Reshaping a nanobody against a probable nicotinate-nucleotide adenylyltransferase

The target is a probable nicotinate-nucleotide adenylyltransferase from Chloroflexota.

Target sequence: MKQRLGILGGTFDPPHYAHLILAQHAYEELELDRVLFVPAGVPPHKQVTRTTVEDRVNMINMAIADNERFELSRVEIDRPGPHYTIDTIRILHDQFPQAELFFIMGGDVYRDLPNWERPQELFATAKLAVAVMRRPGFGNPDLRLDMHHDVIPDLEKNAVLLNSPLVEFSSTDIVERLLQGKSVRYMVPDNILQYIAQHGLYKVKNG

Starting nanobody, numbered sequentially: DVQLQASGGGSVQAGGSLRLSCVASQNIIDRYVMGWYRQVPGSQRERVALIFRETINYAGSVEGRFTISRDNAKNSIYLQMNNLKPEDSAVYYCRALYSQSYWGQGTQVTVSS

Predicted structure:
């Protein structure tokens, strides 16, 4: 029983179509059985009303509700911090010992890998690959899977490129548009728009 | 773990109505995203409706005909299905969306023309 599990980490505050597009392309290109959305425990936006962990969980579950291949994992939010990816991977390995794990990331995260906690240990116990969104486009061929060989020797042989469409907006961009009274329709699923409005999320703090 | 029990299926003529019920084993209805899904043999399950507190979402094919609702005191969600059509025939499942999905047993709805 060899499951192939994608792991998509992030704050998801809010979740948005860039997350879903990446997850779907990873699912298809890597022939995954499932993609786990793993919300981080730390709040990312200081200028607006604080979202709860449960708000993020609910928004993720609404965003992925049409795809049974996508599920949420509480592996980080159910534990006290600090949360390092190596520890998350080890816990997921213990939960799914027969699975191949595919950690899905953007190219900017891949470039930052040497600064992670204990990055050399990522491949020590879990059957882990790193799946990196290649950014196709003019004048940006510089992402190389071997770029960290001197620091993380096992990385290149356990890394793959994804041909996901580039979607250049973030949760921060969405929050800024909301603060400006602008629509985020077509940046997030409609049920996320409904959730944000009903629960008064991403409004300027009282004062 | 959460257990979900769906009931209320049956046979009805086109234009008729049915009400499905789903009872949860724990007090989760207002804390989890809850939903109804349906499956025709040979197809993947499709979303019919979702509910979280006042946030409600329907598949386009059932909007205006189906109503999802909840009763927190009874740990239950419901699906009122009006103006049923033969294409609504399916096995209907309730789902709780949390860390892992919890699925109820299916209940058959059959709509004859």
């Amino acid at each position: 029983m060899k499951q192939r599990l994608g792991i998509l980490g992030g704050t998801f505050d809010p979740p948005h179509y860039a997350h879903l597009i990446l997850a779907q392309h990873a699912y298809e290109e890597l022939e995954l059985d499932r993609v786990l959305f793993v919300p981080a425990g730390v709040p990312p936006h200081k200028q607006v009303t604080r979202t709860t962990v449960e708000d993020r969980v609910n928004m993720i579950n609404m965003a992925i509700a049409d795809n049974e291949r996508f599920e949420l994992s509480r592996v980080e939010i159910d534990r006290p911090g600090p949360h390092y990816t190596i520890d998350t991977i080890r816990i997921l390995h213990d939960q799914f010992p027969q699975a191949e794990l595919f950690f899905i990331m953007g190219g900017d995260v891949y470039r930052d890998l040497p600064n992670w906690e204990r990055p050399q240990e990522l491949f020590a116990t879990a059957k882990l690959a790193v799946a990196v969104m290649r950014r196709p486009g003019f004048g940006n061929p510089d992402l190389r899977l071997d770029m960290h060989h001197d620091v993380i020797p096992d990385l290149e042989k356990n890394a793959v490129l994804l041909n996901s469409p580039l979607v250049e907006f973030s949760s921060t961009d969405i929050v800024e548009r909301l603060l400006q009274g602008k629509s985020v329709r077509y940046m997030v699923p409609d049920n996320i728009l409904q959730y944000i409005a009903q629960h008064g999320l991403y409004k300027v703090k009282n004062g | 773990d959460v257990q979900l029990q769906a009931s209320g299926g049956g046979s009805v003529q086109a234009g008729g109505s049915l009400r499905l019920s789903c009872v949860a084993s724990q007090n989760i209805i207002d804390r989890y995203v809850m939903g109804w899904y349906r499956q025709v043999p040979g197809s993947q399950r499709e979303r019919v409706a979702l509910i979280f507190r006042e946030t409600i979402n329907y598949a386009g094919s059932v909007e205006g005909r189906f109503t999802i609702s909840r009763d927190n005191a009874k740990n239950s969600i419901y699906l009122q299905m009006n103006n049923l059509k033969p294409e609504d025939s399916a096995v209907y499942y309730c789902r709780a969306l949390y860390s892992q999905s919890y699925w109820g047993q299916g209940t058959q709805v059959t709509v004859s023309s």

Nothing here is measured: all structures and binding effects are computational predictions.

The first trial is N57D in the binder's CDR2, where the asparagine rests against target N191. This substitution is expected to improve binding, so it becomes the running best. The aspartate keeps that contact and adds a hydrogen bond, probably because a carboxylate is a good acceptor for the amide of N191.

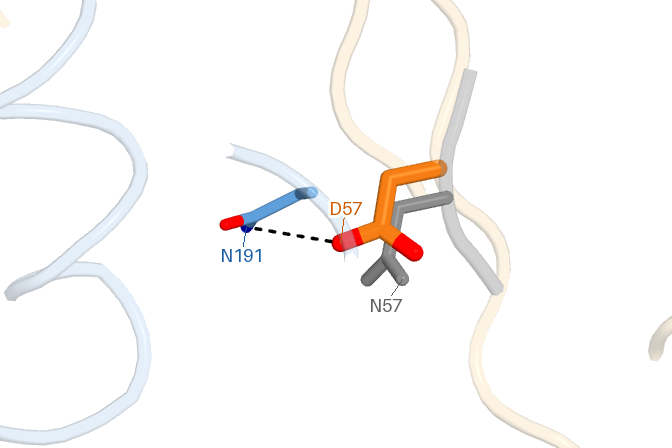
N57D beside target N191, with the old side chain in gray, the new one in orange and target residues in blue. The close-ups each come from a single predicted structure, whose polar contacts are dashed; the discussion ignores those that don't recur across predictions.

Next is T55H, also in CDR2. In the running best, the threonine packs against target M62 and Y195 and hydrogen bonds to Q198 and H199. Were the binder to take on T55H, the predicted result would be a large loss of binding. No reliable pose emerges, and my guess is that the ring is too bulky for this spot between two target helices.

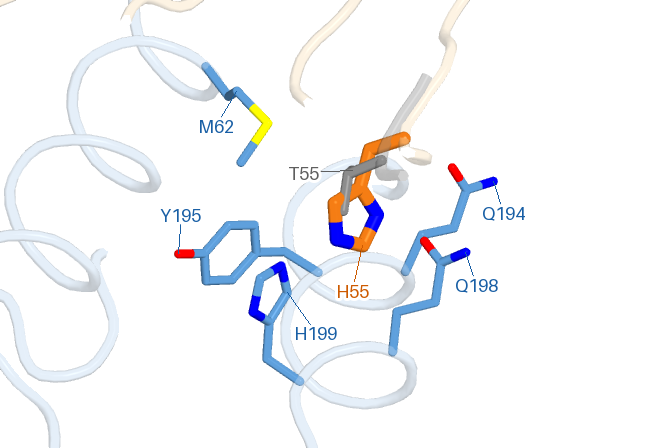
T55H with target M62, Q194, Y195, Q198 and H199.

The third trial pairs D57G with Y98R in CDR3. Binder D57 bonds to target N191, while Y98 lies against target R74 and hydrogen bonds to it. In this variant, the modelled interaction is greatly weakened, and its placement is uncertain. Glycine gives up the side chain that meets N191, and arginine puts a positive charge near R74. Either could be responsible.

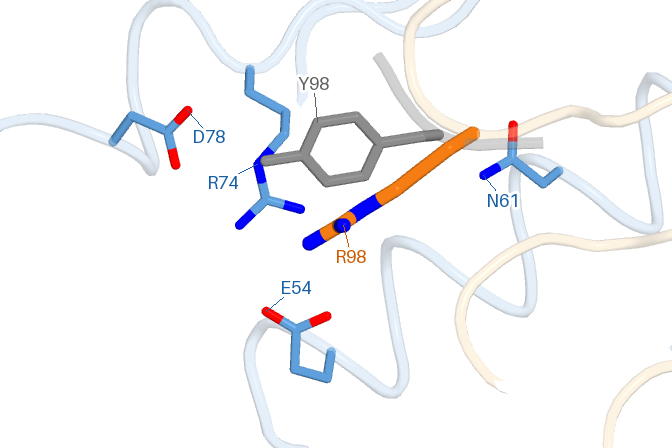
Y98R with target E54, N61, R74 and D78.

V33M changes a CDR1 valine that sits against N58, N61 and M62 on a target helix. Introduce it and what you get is a steep predicted decline in binding, with no convincing docked arrangement. The valine probably fits closely enough that a longer side chain has nowhere to go, even a hydrophobic one.

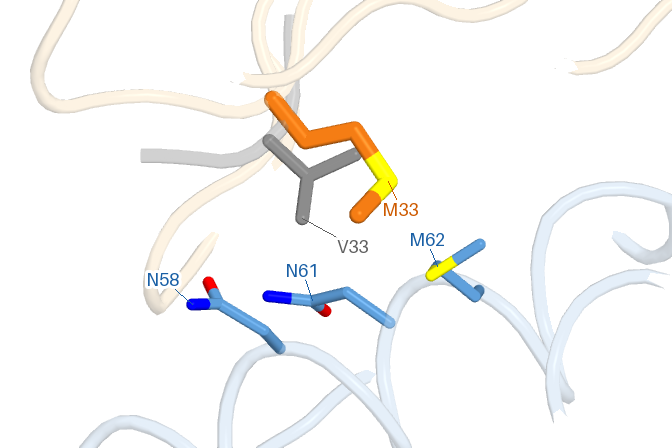
V33M with target N58, N61 and M62.

L97G removes a CDR3 side chain that packs against target N61 and A65, at a position whose backbone also hydrogen bonds to N61. It is expected to weaken binding severely, and the complex cannot be modelled with confidence. Glycine could still make the backbone bond, so the likely costs are lost packing and a floppier loop.

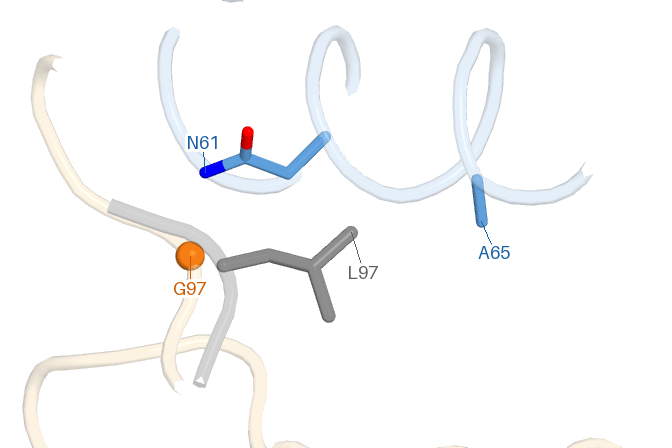
L97G with target N61 and A65.

The sixth trial combines L97T and S99V. Besides the leucine's contacts with target N61 and A65, this involves a serine that touches target R74 and hydrogen bonds to the backbone of L72 and R74. With both substitutions, the computed result would be a major loss of binding, and no trustworthy pose is found. Threonine offers less hydrophobic surface and valine lacks a hydroxyl, but their effects cannot be separated.

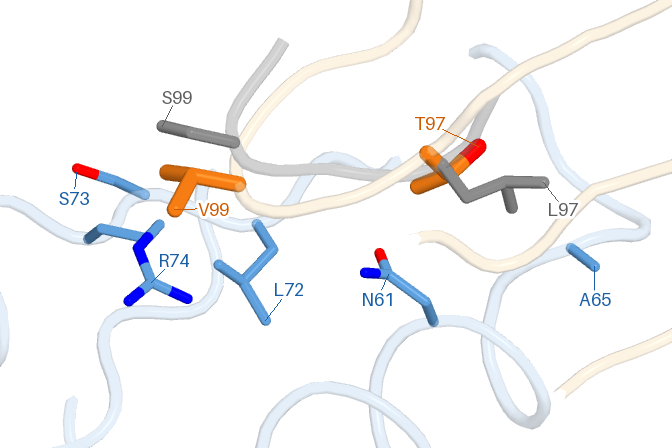
L97T and S99V laid onto the earlier design's pose, with target N61, A65, L72, S73 and R74.

T55Y returns to the threonine that contacts target M62, Y195, Q198 and H199. In the T55Y variant, the predicted interaction is much weaker, with no clear binding position. Tyrosine and histidine can both hydrogen bond, yet both fare badly here, which suggests that limited room is the problem.

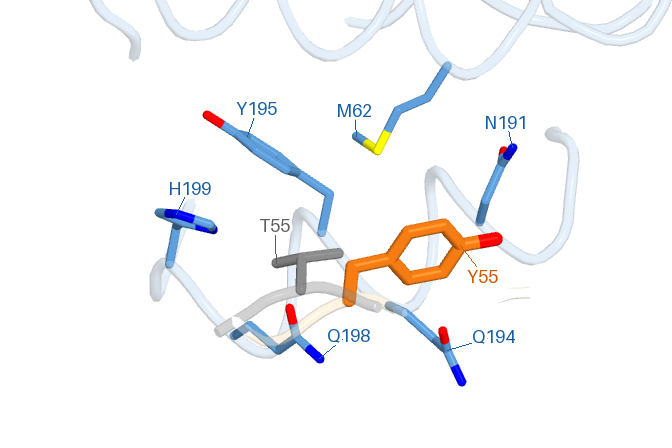
T55Y with target M62, N191, Q194, Y195, Q198 and H199.

The eighth trial makes V33R and E54V. The valine packs on target N58, N61 and M62, whereas binder E54, in CDR2, only grazes Q198 and H199. Introduce the pair and predicted binding drops sharply, leaving no dependable pose. A long arginine at 33 would fit the crowding suspected with methionine, though E54V may contribute too.

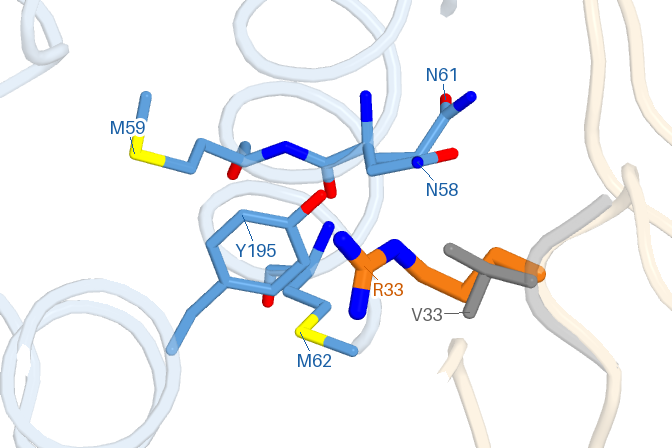
V33R laid onto the earlier design's pose, with target N58, M59, N61, M62 and Y195.

Then come T55V and Y98E together. The threonine packs on target M62 and Y195 and bonds to Q198 and H199, and the tyrosine packs on and bonds to R74. The pair is expected to improve binding, and both join N57D in the running best.

Binder V55 now nestles against target M62, Q194, Y195 and Q198, with a backbone hydrogen bond to Q198, and neighboring I56 gains a backbone bond to Q194. Binder E98 forms a salt bridge with target R74 and a backbone bond to N61. Valine keeps threonine's branched shape, plausibly suiting the nonpolar parts of M62 and Y195, while glutamate complements the arginine's charge. Neither is tested alone, so the credit stays with the pair.

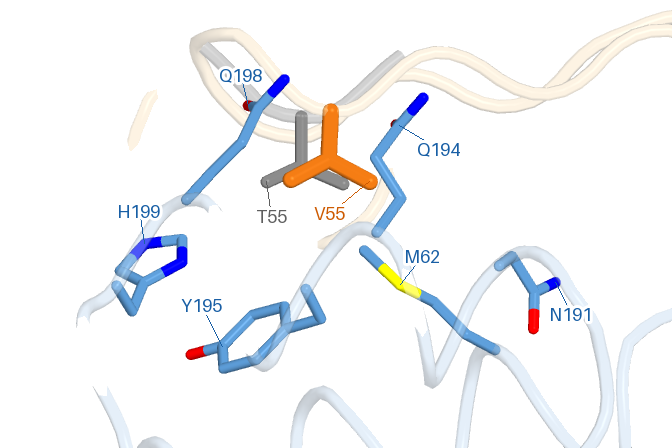
T55V with target M62, N191, Q194, Y195, Q198 and H199.

The tenth trial is F52P with E98Q. Binder F52, in CDR2, spans target N58, M62, Y195 and H199, and E98 holds the salt bridge to R74 and the backbone bond to N61. Were the binder to adopt both, the predicted outcome would be a heavy loss of binding, with the pose unresolved. Proline removes a broad aromatic surface and glutamine removes the charge, and this trial cannot apportion the damage.

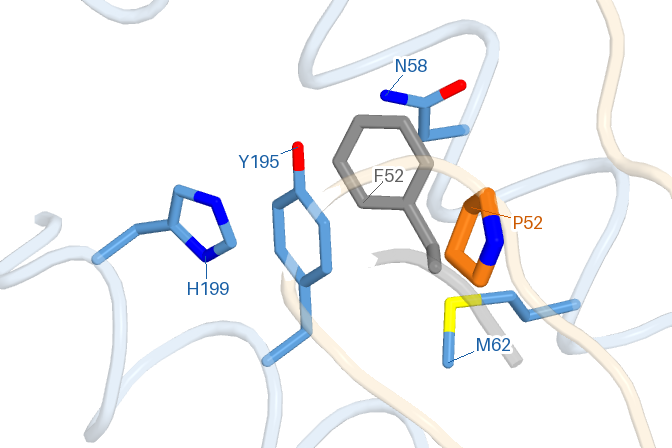
F52P with target N58, M62, Y195 and H199.

L50F enlarges a CDR2 leucine that rests on target A65. In this variant, the computed interaction is far weaker, and the nanobody has no well-supported placement. Alanine's tiny side chain lets the binder sit close to the helix, so a rigid ring may push the two apart.

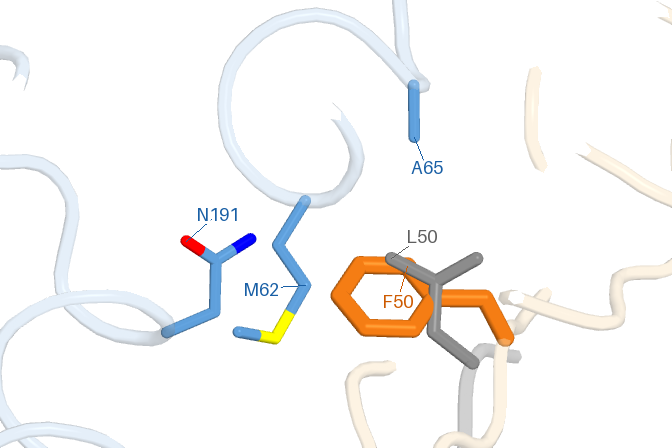
L50F with target M62, A65 and N191.

S99Y replaces the serine that, in the running best, lies against target L72 and R74. Introduce it and you get a large decline in predicted binding. The tyrosine does find contacts, packing on target S73 and R74 and hydrogen bonding to target Q95. However, the L72 contact goes, and binder R95 loses its hydrogen bond to the backbone of target A65. The ring may be shifting CDR3, so that a new bond at the edge costs a more central one.

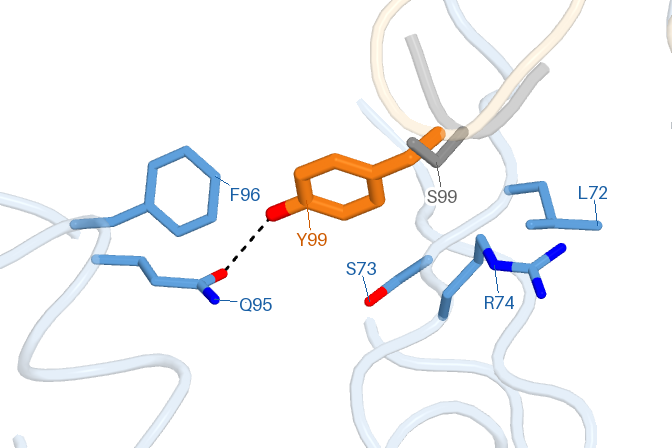
S99Y with target L72, S73, R74, Q95 and F96.

The thirteenth trial makes E98D and S99N, where the glutamate engages target N61 and R74 and the serine touches L72 and R74. This is expected to weaken binding, though less drastically than S99Y. Binder D98 keeps the salt bridge but loses the backbone bond to N61. N99 packs on R74 and bonds to its backbone, but no longer touches L72. The shorter acid or the larger amide may reposition the loop, and keeping the charge pair is apparently not enough.

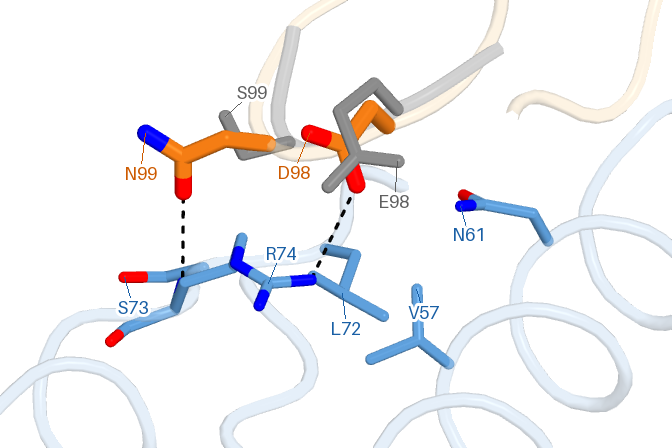
E98D and S99N with target V57, N61, L72, S73 and R74.

L50H and F52L change the leucine on target A65 and the phenylalanine across N58, M62, Y195 and H199. With these two, the result would be a large predicted loss of binding, and no credible complex appears. Histidine puts a ring at 50, as phenylalanine did, and leucine covers less surface at 52. Either or both could matter.

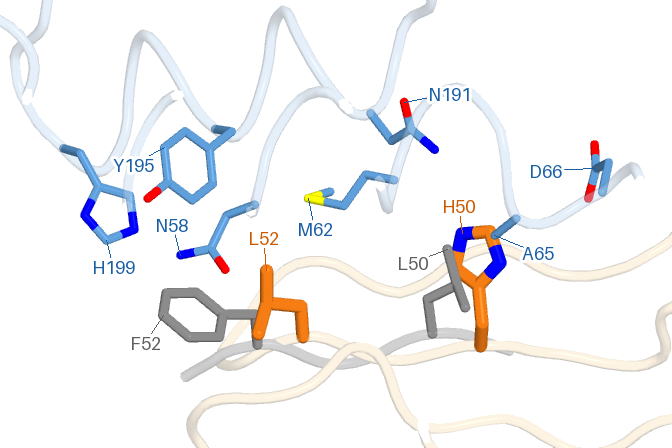
L50H and F52L with target N58, M62, A65, D66, N191, Y195 and H199.

V55P alters the valine that contacts target M62, Q194, Y195 and Q198 and bonds to Q198 through its backbone. In the V55P variant, the modelled interaction is drastically weakened and the pose is uncertain. Proline is compact, but it lacks a backbone NH and restricts the chain, so it probably disturbs the way binder residues 55 and 56 meet the helix.

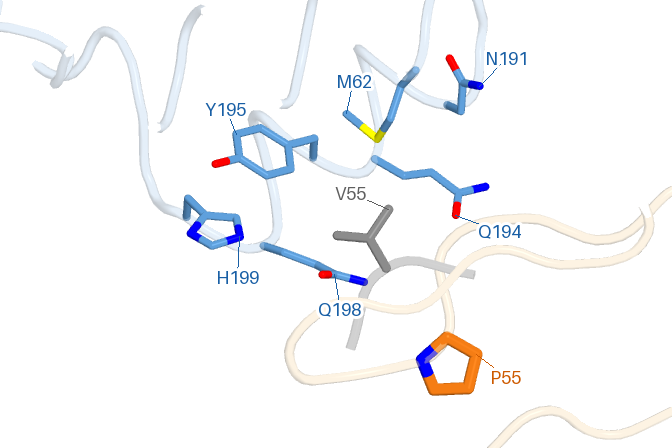
V55P with target M62, N191, Q194, Y195, Q198 and H199.

The sixteenth trial combines E54S and E98L. Binder E54 just brushes target Q194 and Q198, while E98 bonds to N61 and pairs with R74. Introduce both and what you get is a sharp fall in predicted binding. S54 gains a hydrogen bond to Q198, but L98 loses both of glutamate's interactions and only skims N61. The loss at 98 is the more natural explanation, although it is not isolated.

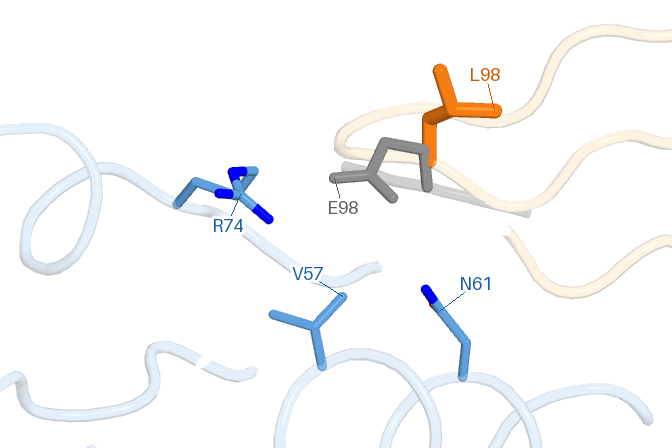
E98L with target V57, N61 and R74.

F52P is then tried alone, replacing the ring that packs on target N58, M62, Y195 and H199. It is expected to weaken binding greatly, again without a reliable pose. Lost packing and a distorted CDR2 backbone are both plausible causes. Since F52P suffices for a large loss, the tenth trial tells us little about E98Q.

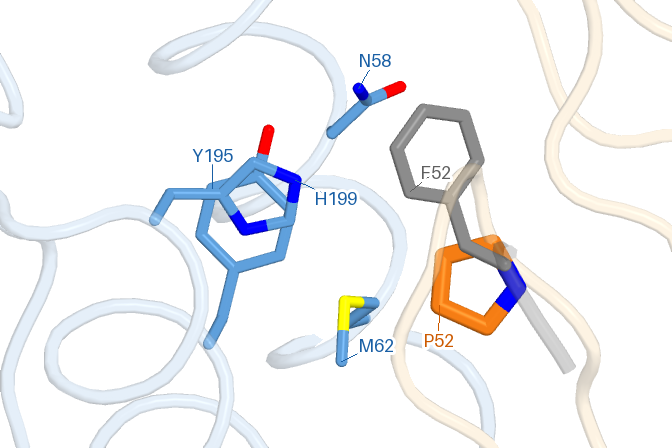
F52P with target N58, M62, Y195 and H199.

The best design overall comes from the ninth trial and carries T55V, N57D and Y98E. It is predicted to bind far better than the starting nanobody, with moderate confidence in the modelled interface.

Final sequence: DVQLQASGGGSVQAGGSLRLSCVASQNIIDRYVMGWYRQVPGSQRERVALIFREVIDYAGSVEGRFTISRDNAKNSIYLQMNNLKPEDSAVYYCRALESQSYWGQGTQVTVSS

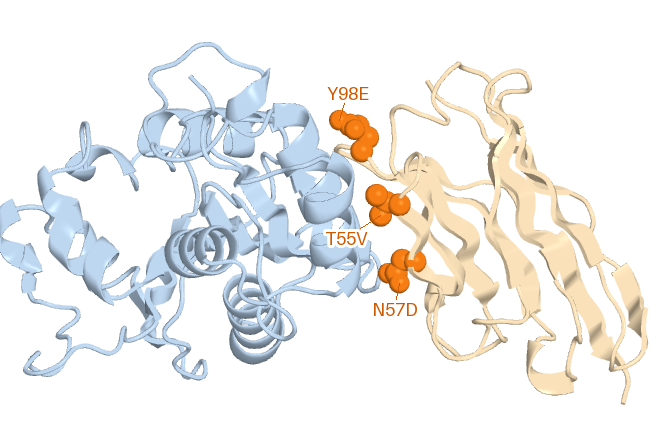
The final complex, with the target in pale blue, the binder in pale orange and the side chains that differ from the start as orange spheres.

For this target, the predictions favor close-fitting hydrophobic side chains along the helix bearing N58, N61, M62 and A65: a compact valine at binder position 33, leucines at 50 and 97, and phenylalanine at 52, which also reaches target Y195 and H199. Around these, they favor aspartate at 57 facing target N191, a small residue such as serine at 99, and the combination of valine at 55 with glutamate at 98 opposite target R74.

The model also retains binder Y37 and R95 bonding to the backbone of target A65, salt bridges from binder R47 to target D66 and binder R45 to target E68, and binder W103 against E68, although no trial substitutes these residues. The predictions argue against extra bulk at binder positions 33, 50, 55 and 99, proline at 52 or 55, and stripping the side chain from 97. Giving up the glutamate at 98 also looks risky, but that evidence comes only from paired substitutions.